How do you get a protein to hold on to a surface where small, oily side chains lie right beside charged ones? That is the problem posed by this site on a deaminase from Actinomycetota. A helix offers alanines, an isoleucine and a cysteine, while acids and arginines lie around them. A binder has to cover the nonpolar part and still leave the charges with either water or a partner.

Here is the target sequence: MTDTPKPVGPYTPIMRVGDFLLTSGQVGIAEGALVEGGLEGQLTQALANLRSVLGSEGASLDDVVKTTVFLVDMDDYAAMNAIYCEAFGDHRPARSAVAVAALPLGARVEIEAIAHTG

And here is our starting binder, a nanobody of 121 residues: EVQLVESGGGLVKPGGSLRLSCAASGFTVSDNDLAWFRQAPGKEREFVSAILPSGWTGYVDSVKGRFTISRDNAKNSLYLQMNSLRAEDTAVYYCAADVWDPEEGYSRYYWGQGTLVTVSS

Structure prediction before any mutation:
């Protein structure tokens, strides 16, 4: 298991509250920088980072019950759906997907999750 | 039973064109999210293009303007028209669909077996 990505600000990457795990929002950062490849590269890396922070508490994407996906451009919605579905397979958490004015570091996508371990 | 069967792959020279087909059965292509992915040798599978029931489309940045996704409801098929092909487009191309199951109240993601595209001099 790779190390949990270092936060880019004053927050905890994952918090346990009873049987729930709450993650911070994940952007497509590797080795301190946004990865190349636009929306596809960034979301792929953000999902890898999400797996890593969940893994630090012994959880996986299969434990996720809620996601929130932030996009800066809804023209990316179809691409986001396809990449998201590849990552989650047959698992279908509840989901919100919204457009925002901007994301940290100029990211095109950010994803956060709530997981249930019980 | 949901099935997706790709065809149309082959060997093509740089700058050439190829049209991939994906025949779907067990669901209606116009009612579900459809996508193409590809996997180059030694690389992880990556997103190429998607089309939603609404008709909205998305493309990975590297193929915009060269590739066009479409569907034909009468033939229940998904297509990818690939123009101005480059060596880096060499990959196995996969058709995928997110198919809603009204009895289960959720969807499942299905994959085809893939069709090889080789772009080489």
């Amino acid at each position: 298991m790779t190390d949990t990505p270092k936060p880019v600000g004053p927050y905890t990457p994952i918090m346990r509250v009873g049987d729930f795990l709450l993650t911070s929002g994940q952007v497509g950062i590797a080795e301190g920088a946004l990865v190349e490849g636009g929306l596809e590269g960034q979301l792929t890396q953000a999902l890898a980072n999400l797996r890593s922070v969940l893994g630090s508490e012994g959880a996986s994407l299969d434990d996720v019950v809620k996601t929130t996906v932030f996009l800066v451009d809804m023209d990316d919605y179809a691409a986001m759906n396809a990449i998201y579905c590849e990552a989650f397979g047959d698992h279908r958490p509840a989901r919100s997907a919204v457009a925002v004015a901007a994301l940290p570091l100029g990211a095109r996508v950010e994803i956060e999750a709530i997981a249930h371990t019980g | 039973e949901v099935q997706l069967v790709e065809s149309g792959g082959g060997l093509v020279k740089p700058g050439g064109s190829l049209r991939l087909s994906c025949a779907a059965s067990g669901f209606t292509v116009s009612d579900n999210d459809l996508a193409w992915f590809r996997q180059a040798p030694g690389k992880e599978r990556e997103f190429v293009s998607a089309i939603l029931p609404s008709g909205w489309t998305g493309y990975v940045d590297s193929v915009k303007g060269r590739f066009t996704i479409s569907r034909d409801n009468a033939k229940n098929s998904l297509y990818l028209q690939m123009n101005s092909l480059r060596a880096e487009d060499t990959a196995v191309y996969y058709c995928a669909a997110d198919v809603w199951d009204p009895e289960e109240g959720y969807s499942r993601y299905y994959w085809g077996q893939g069709t090889l595209v080789t772009v080489s001099s």

Every structure and effect we discuss comes from a computed model of the interface, and none has been measured. Residues are numbered sequentially along each chain, without an antibody numbering scheme.

In the starting model, the nanobody's framework residues Phe37, Phe47 and Trp111 rest against the target helix. Its binding loops, CDR1, CDR2 and CDR3, meet that helix too, and CDR3 also reaches the loop beyond it. Each variant makes one substitution in the running best, which for now is this starting design.

We begin with Asp98Glu, in CDR3. In silico, this variant's affinity declines sharply relative to the running best. The aspartate lies against the target's Cys85 and forms a salt bridge with its Arg92, whereas with glutamate the binder cannot be placed reliably. The charge is the same, so we might infer that the extra methylene puts it in an awkward position.

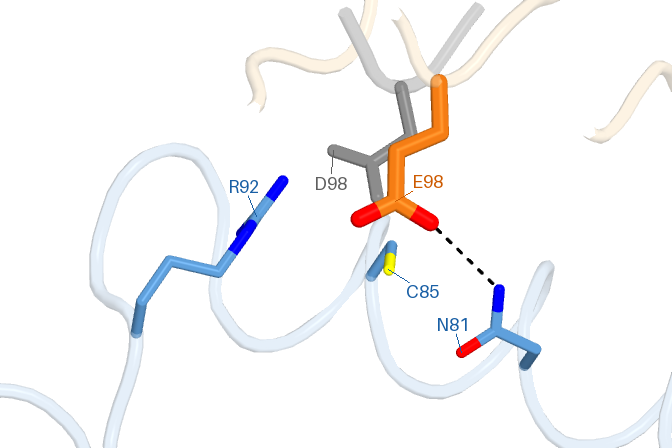
Asp98Glu near target Asn81, Cys85 and Arg92, with the old side chain in gray, the new one in orange and the target's residues in blue. These views use one predicted model apiece and draw its polar contacts as dashes; a bond that most other predictions lack is treated as absent in the text.

Further along CDR3 we have Ser107Asp. Versus the running best, it is predicted to bind far worse. The serine makes a hydrogen bond to target Arg92, and the aspartate variant yields no trustworthy complex. An acid beside an arginine sounds attractive, but that arginine already pairs with the binder's Asp98, and a small neutral hydroxyl may suit the remaining space better.

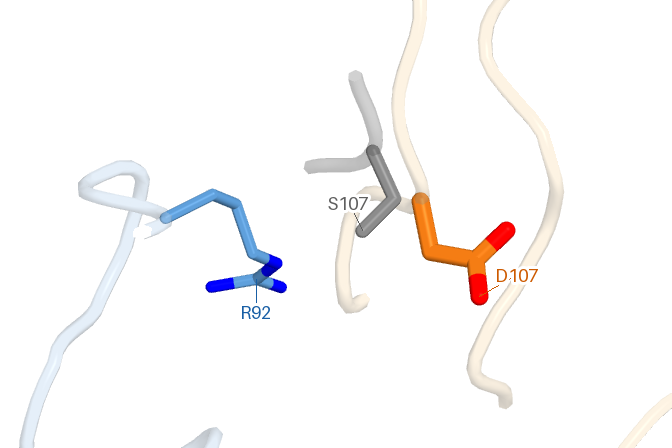
Ser107Asp shown with the target's Arg92.

Now we move to CDR2. Following Leu52Val, modelled binding to the target is enhanced. Leucine touches both Tyr77 and Ala78 on the target helix, while valine keeps only Ala78. Losing a contact hardly explains a gain, though the shorter side chain may let the loop settle more comfortably. This variant becomes the running best, and Val52 is carried forward.

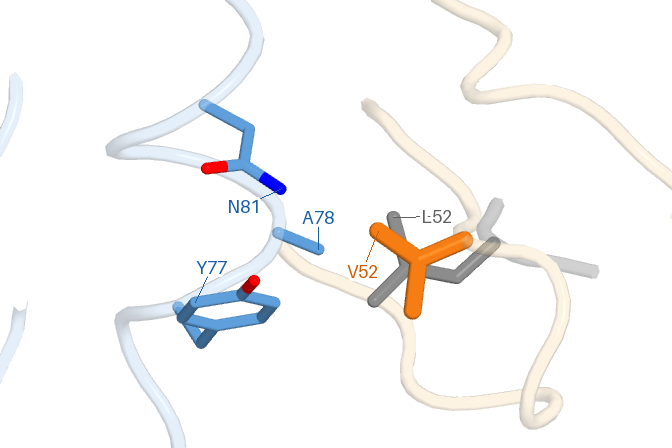
Leu52Val beside target Tyr77, Ala78 and Asn81.

In the same loop, the Thr57Val change is roughly neutral for predicted binding. Threonine only grazes the target's Asp75 and Ala78, and so does valine. Trading a hydroxyl for a methyl preserves the shape, and the target seems too lightly engaged here to register the difference in polarity. We keep threonine.

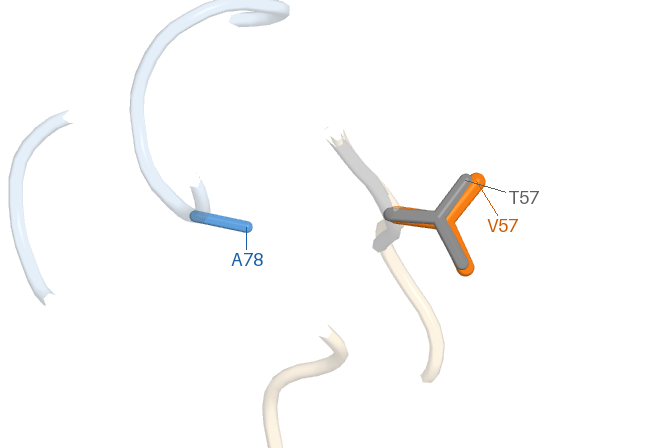
Thr57Val shown with the target's Ala78.

With Tyr106Arg, in CDR3, binding is expected to increase relative to the running best. Neither tyrosine nor arginine holds a persistent contact with the target, so the contacts do not explain the result. A positive charge might be welcome near a site with so many acids, but that is conjecture. Arg106 joins Val52 in the running best.

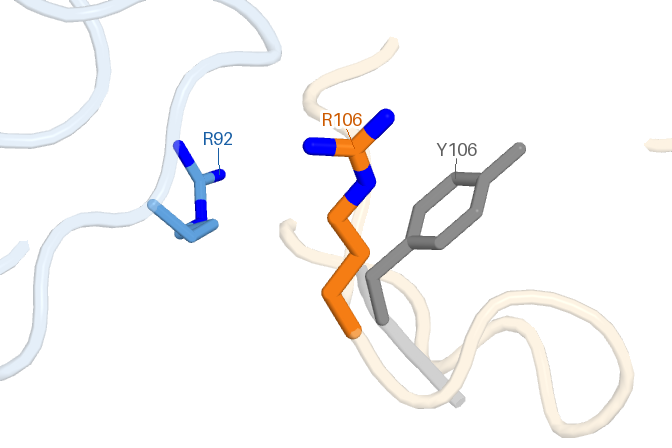
Tyr106Arg shown with the target's Arg92.

Back in CDR2, consider Trp56Ser. Its computed affinity improves over the running best. The tryptophan leans on target Met74 and Asp75, while the serine gives up both and merely brushes Ala78. It is tempting to assume that a big aromatic contact is always worth having, yet this ring may cost more to accommodate than it returns. We carry Ser56 forward along with Val52 and Arg106.

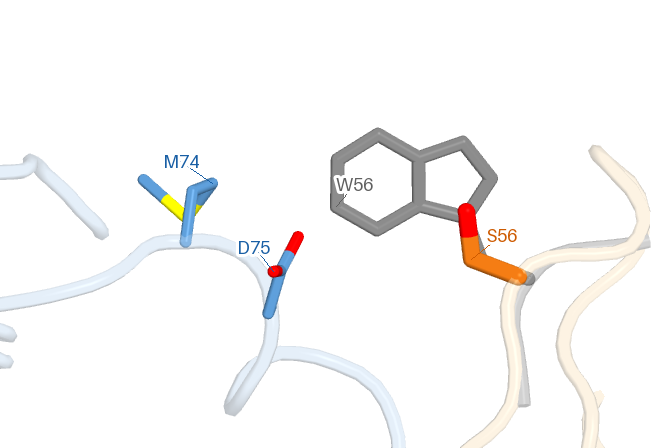
Trp56Ser near target Met74 and Asp75.

Next comes Tyr109His, in CDR3. Compared with the running best, it binds much worse in the prediction. In the current design, tyrosine lies across the target's Cys85 and Glu86 and has a backbone hydrogen bond with its Asp90. Histidine retains that bond and the Cys85 contact but loses Glu86. The smaller, more polar ring probably covers this end of the helix less well.

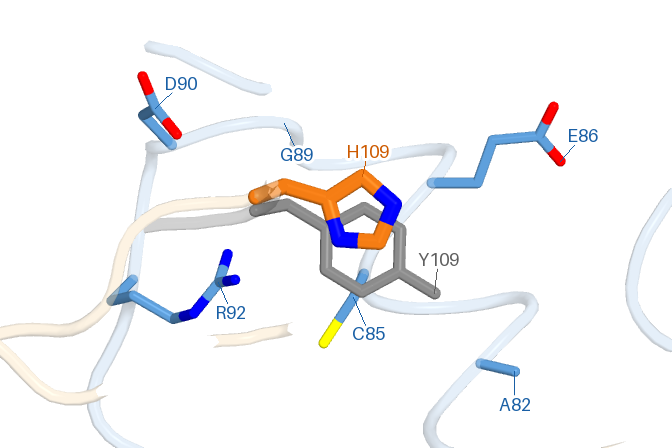
Tyr109His among target Ala82, Cys85, Glu86, Gly89, Asp90 and Arg92.

After the Asp98Leu substitution, predicted binding is greatly reduced. Leucine still rests on target Cys85, but it cannot form the salt bridge to Arg92. The neighbors adjust as well: binder Ser107 trades its hydrogen bond to Arg92 for a backbone one, binder Arg106 comes against that same arginine, and binder Arg108 stops packing against target Asp90. Taken with the glutamate result, this suggests that position 98 needs both a negative charge and a short reach, so aspartate stays.

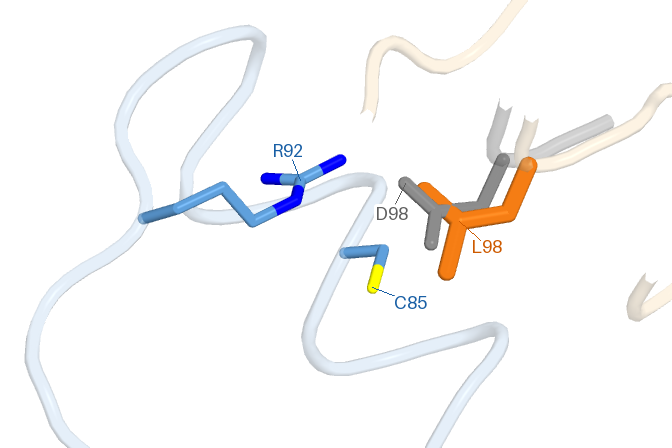
Asp98Leu beside target Cys85 and Arg92.

Over in CDR1, the Ala35Met change hurts modelled binding badly. Alanine scarcely reaches the target's Ala82, and methionine makes fuller contact with it. Meanwhile, binder Asp98 loses its packing against target Cys85, and binder Tyr109 comes away from target Glu86. The added bulk seems to gain a local contact at the expense of CDR3, and we leave it behind.

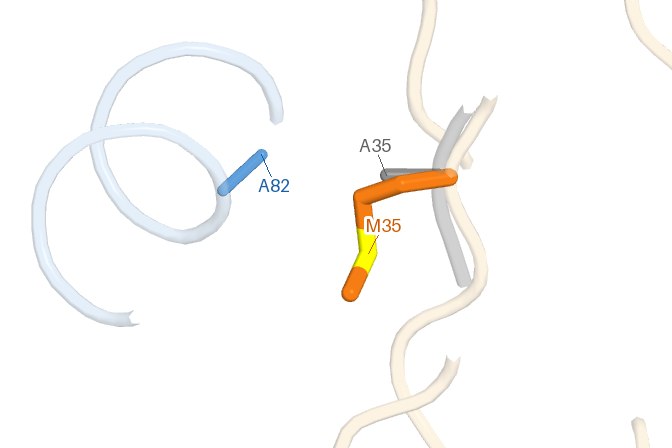
Ala35Met shown with the target's Ala82.

Once we put Ala50Phe into CDR2, binding is expected to fall far below that of the running best. The binder's alanine sits against the target's Ala78, one small side chain meeting another. With phenylalanine, no dependable binding arrangement emerges. The simplest reading is that the surfaces approach too closely here to admit a ring.

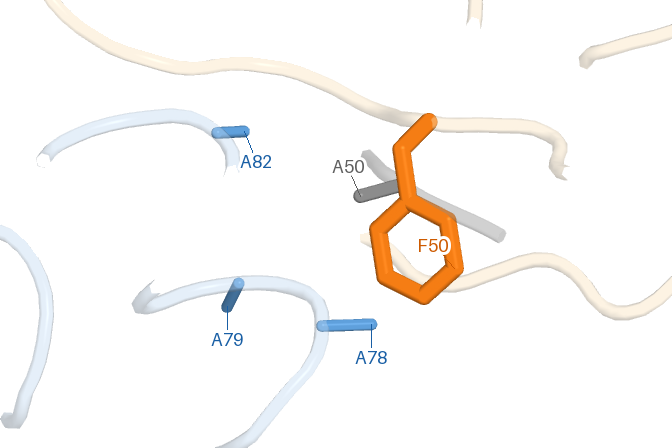
Ala50Phe near target Ala78, Ala79 and Ala82.

What about Ala35Phe? In silico, its affinity declines relative to the running best. Where alanine just skims target Ala82, the ring presses on Asn81, Ala82 and Cys85. Binder Phe47 also gains a backbone hydrogen bond to target Glu40, and binder Tyr109 reaches target Gly89. However, the binder's Arg108 loses both its packing and its salt bridge with target Asp90. As with methionine, enlarging this position appears to disturb CDR3, although the penalty is milder and so does not simply follow size.

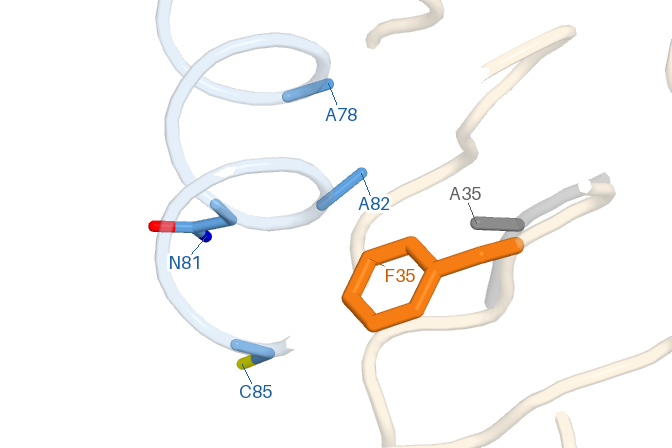
Ala35Phe beside target Ala78, Asn81, Ala82 and Cys85.

We return to CDR3 for Tyr109Ser. Against the running best, it is predicted to bind worse. Serine gives up the ring's packing on target Cys85 and Glu86 and keeps the backbone hydrogen bond to Asp90. It adds hydrogen bonds to the target's Arg92 and Gly89 backbone, while binder Arg106 bonds to the backbone of Asp90. These polar contacts may partly repay the loss, which would explain why serine costs less than histidine. Both replacements lose Glu86, and tyrosine stays.

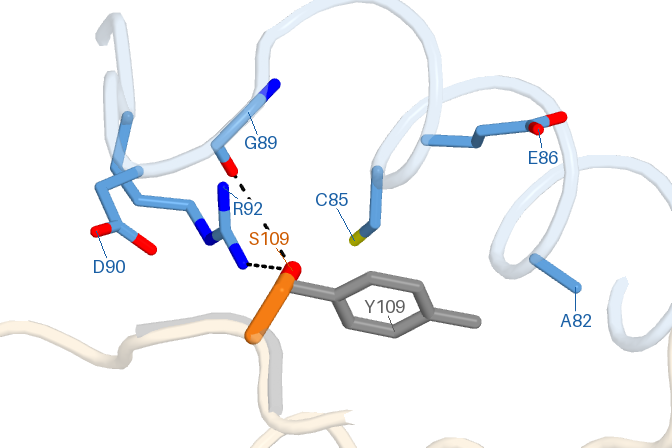
Tyr109Ser among target Ala82, Cys85, Glu86, Gly89, Asp90 and Arg92.

Following Asp33Ile, in CDR1, computed binding is severely reduced. The aspartate both nestles against the target's Asn81 and forms a hydrogen bond with it. The isoleucine variant has no convincing placement on the target, so we cannot read its contacts. A hydrocarbon side chain offers an amide no hydrogen-bonding partner, which is a plausible cause.

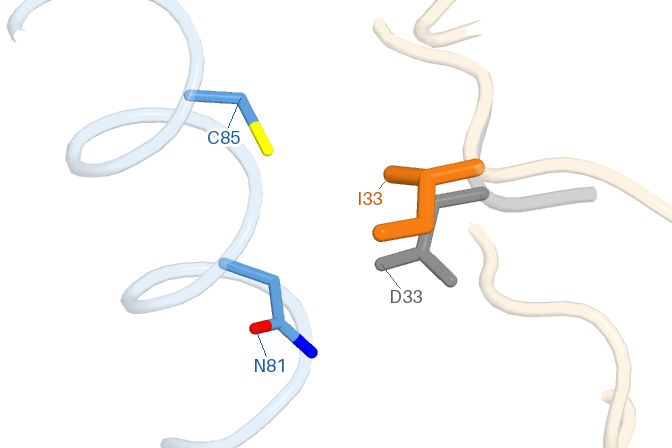
Asp33Ile near target Asn81 and Cys85.

In CDR2, the Ala50Tyr change does heavy damage to predicted binding. In place of alanine's close fit against target Ala78, we again get a complex too uncertain to interpret. Adding a hydroxyl to the ring rescues nothing, which supports the idea that bulk is the trouble for both tyrosine and phenylalanine.

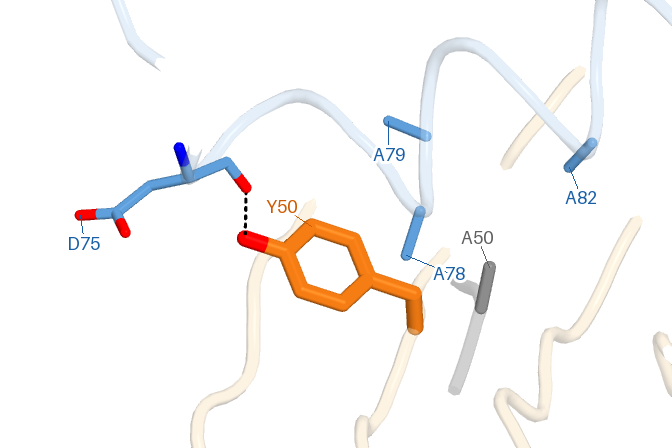
Ala50Tyr near target Asp75, Ala78, Ala79 and Ala82.

When we consider Ser107Tyr, binding is expected to decrease relative to the running best. Serine's hydrogen bond to target Arg92 gives way to tyrosine lying against that arginine. Aromatic rings often pair well with arginine, but here the packing appears to be worth less than the bond it replaces. Serine stays.

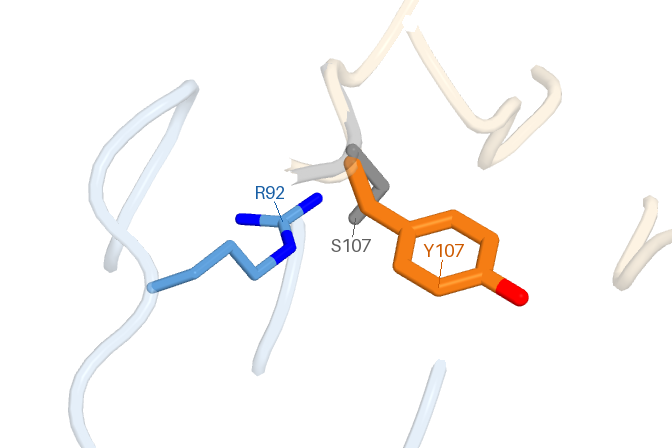
Ser107Tyr shown with the target's Arg92.

At the same position, take Ser107Lys. Its modelled affinity drops below that of the running best. Lysine loses the hydrogen bond and makes only glancing contact with target Asp90 and Arg92, and a new bond from binder Arg106 to the Asp90 backbone apparently does not compensate. Repulsion from Arg92 may contribute. Still, acidic, aromatic and basic replacements all fall short, so the likelier common cause is the loss of a small, well-placed hydroxyl.

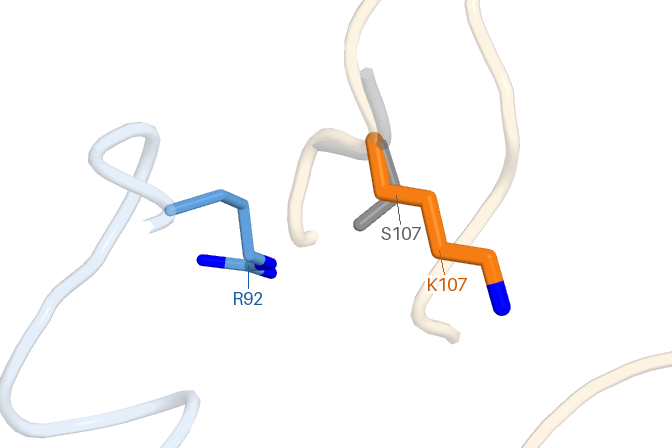
Ser107Lys shown with the target's Arg92.

The best design overall therefore carries Leu52Val, Trp56Ser and Tyr106Arg. It is predicted to bind far better than the start, and its interface is modelled with confidence.

Here is its sequence: EVQLVESGGGLVKPGGSLRLSCAASGFTVSDNDLAWFRQAPGKEREFVSAIVPSGSTGYVDSVKGRFTISRDNAKNSLYLQMNSLRAEDTAVYYCAADVWDPEEGRSRYYWGQGTLVTVSS

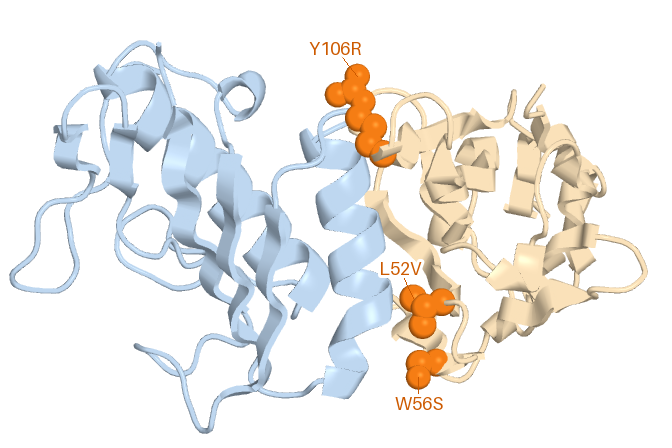
The whole final complex, with the target in pale blue, the binder in pale orange and the side chains that differ from the start as orange spheres.

So what does this target want from a binder? The favored model covers the helix with framework aromatics: Phe47 on the target's Ala79, Ala82 and Ile83, Phe37 on its Ala82 and Glu86, and Trp111 on Glu86. Salt bridges join binder Arg45 to target Glu86 and binder Asp61 to target Arg108. None of these positions is varied here, so their importance rests on the modelled structure alone.

In the binder's loops, the predictions favor short polar side chains matched to particular partners: Asp33 for the target's Asn81, and Asp98 and Ser107 for its Arg92. They favor tyrosine at binder position 109, covering target Cys85 and Glu86. Facing the target's alanines, they prefer a low profile, with alanine at 35 and 50, valine at 52 and serine at 56. Arginine is preferred to tyrosine at 106, for reasons that remain unclear, and 57 accepts threonine or valine.

What the predictions discourage is adding bulk against the helix, shrinking Tyr109, or replacing the polar partners of the target's Asn81 and Arg92, even with a side chain of the same charge. And whenever a substitution gains a contact, look at what the rest of the interface gives up for it.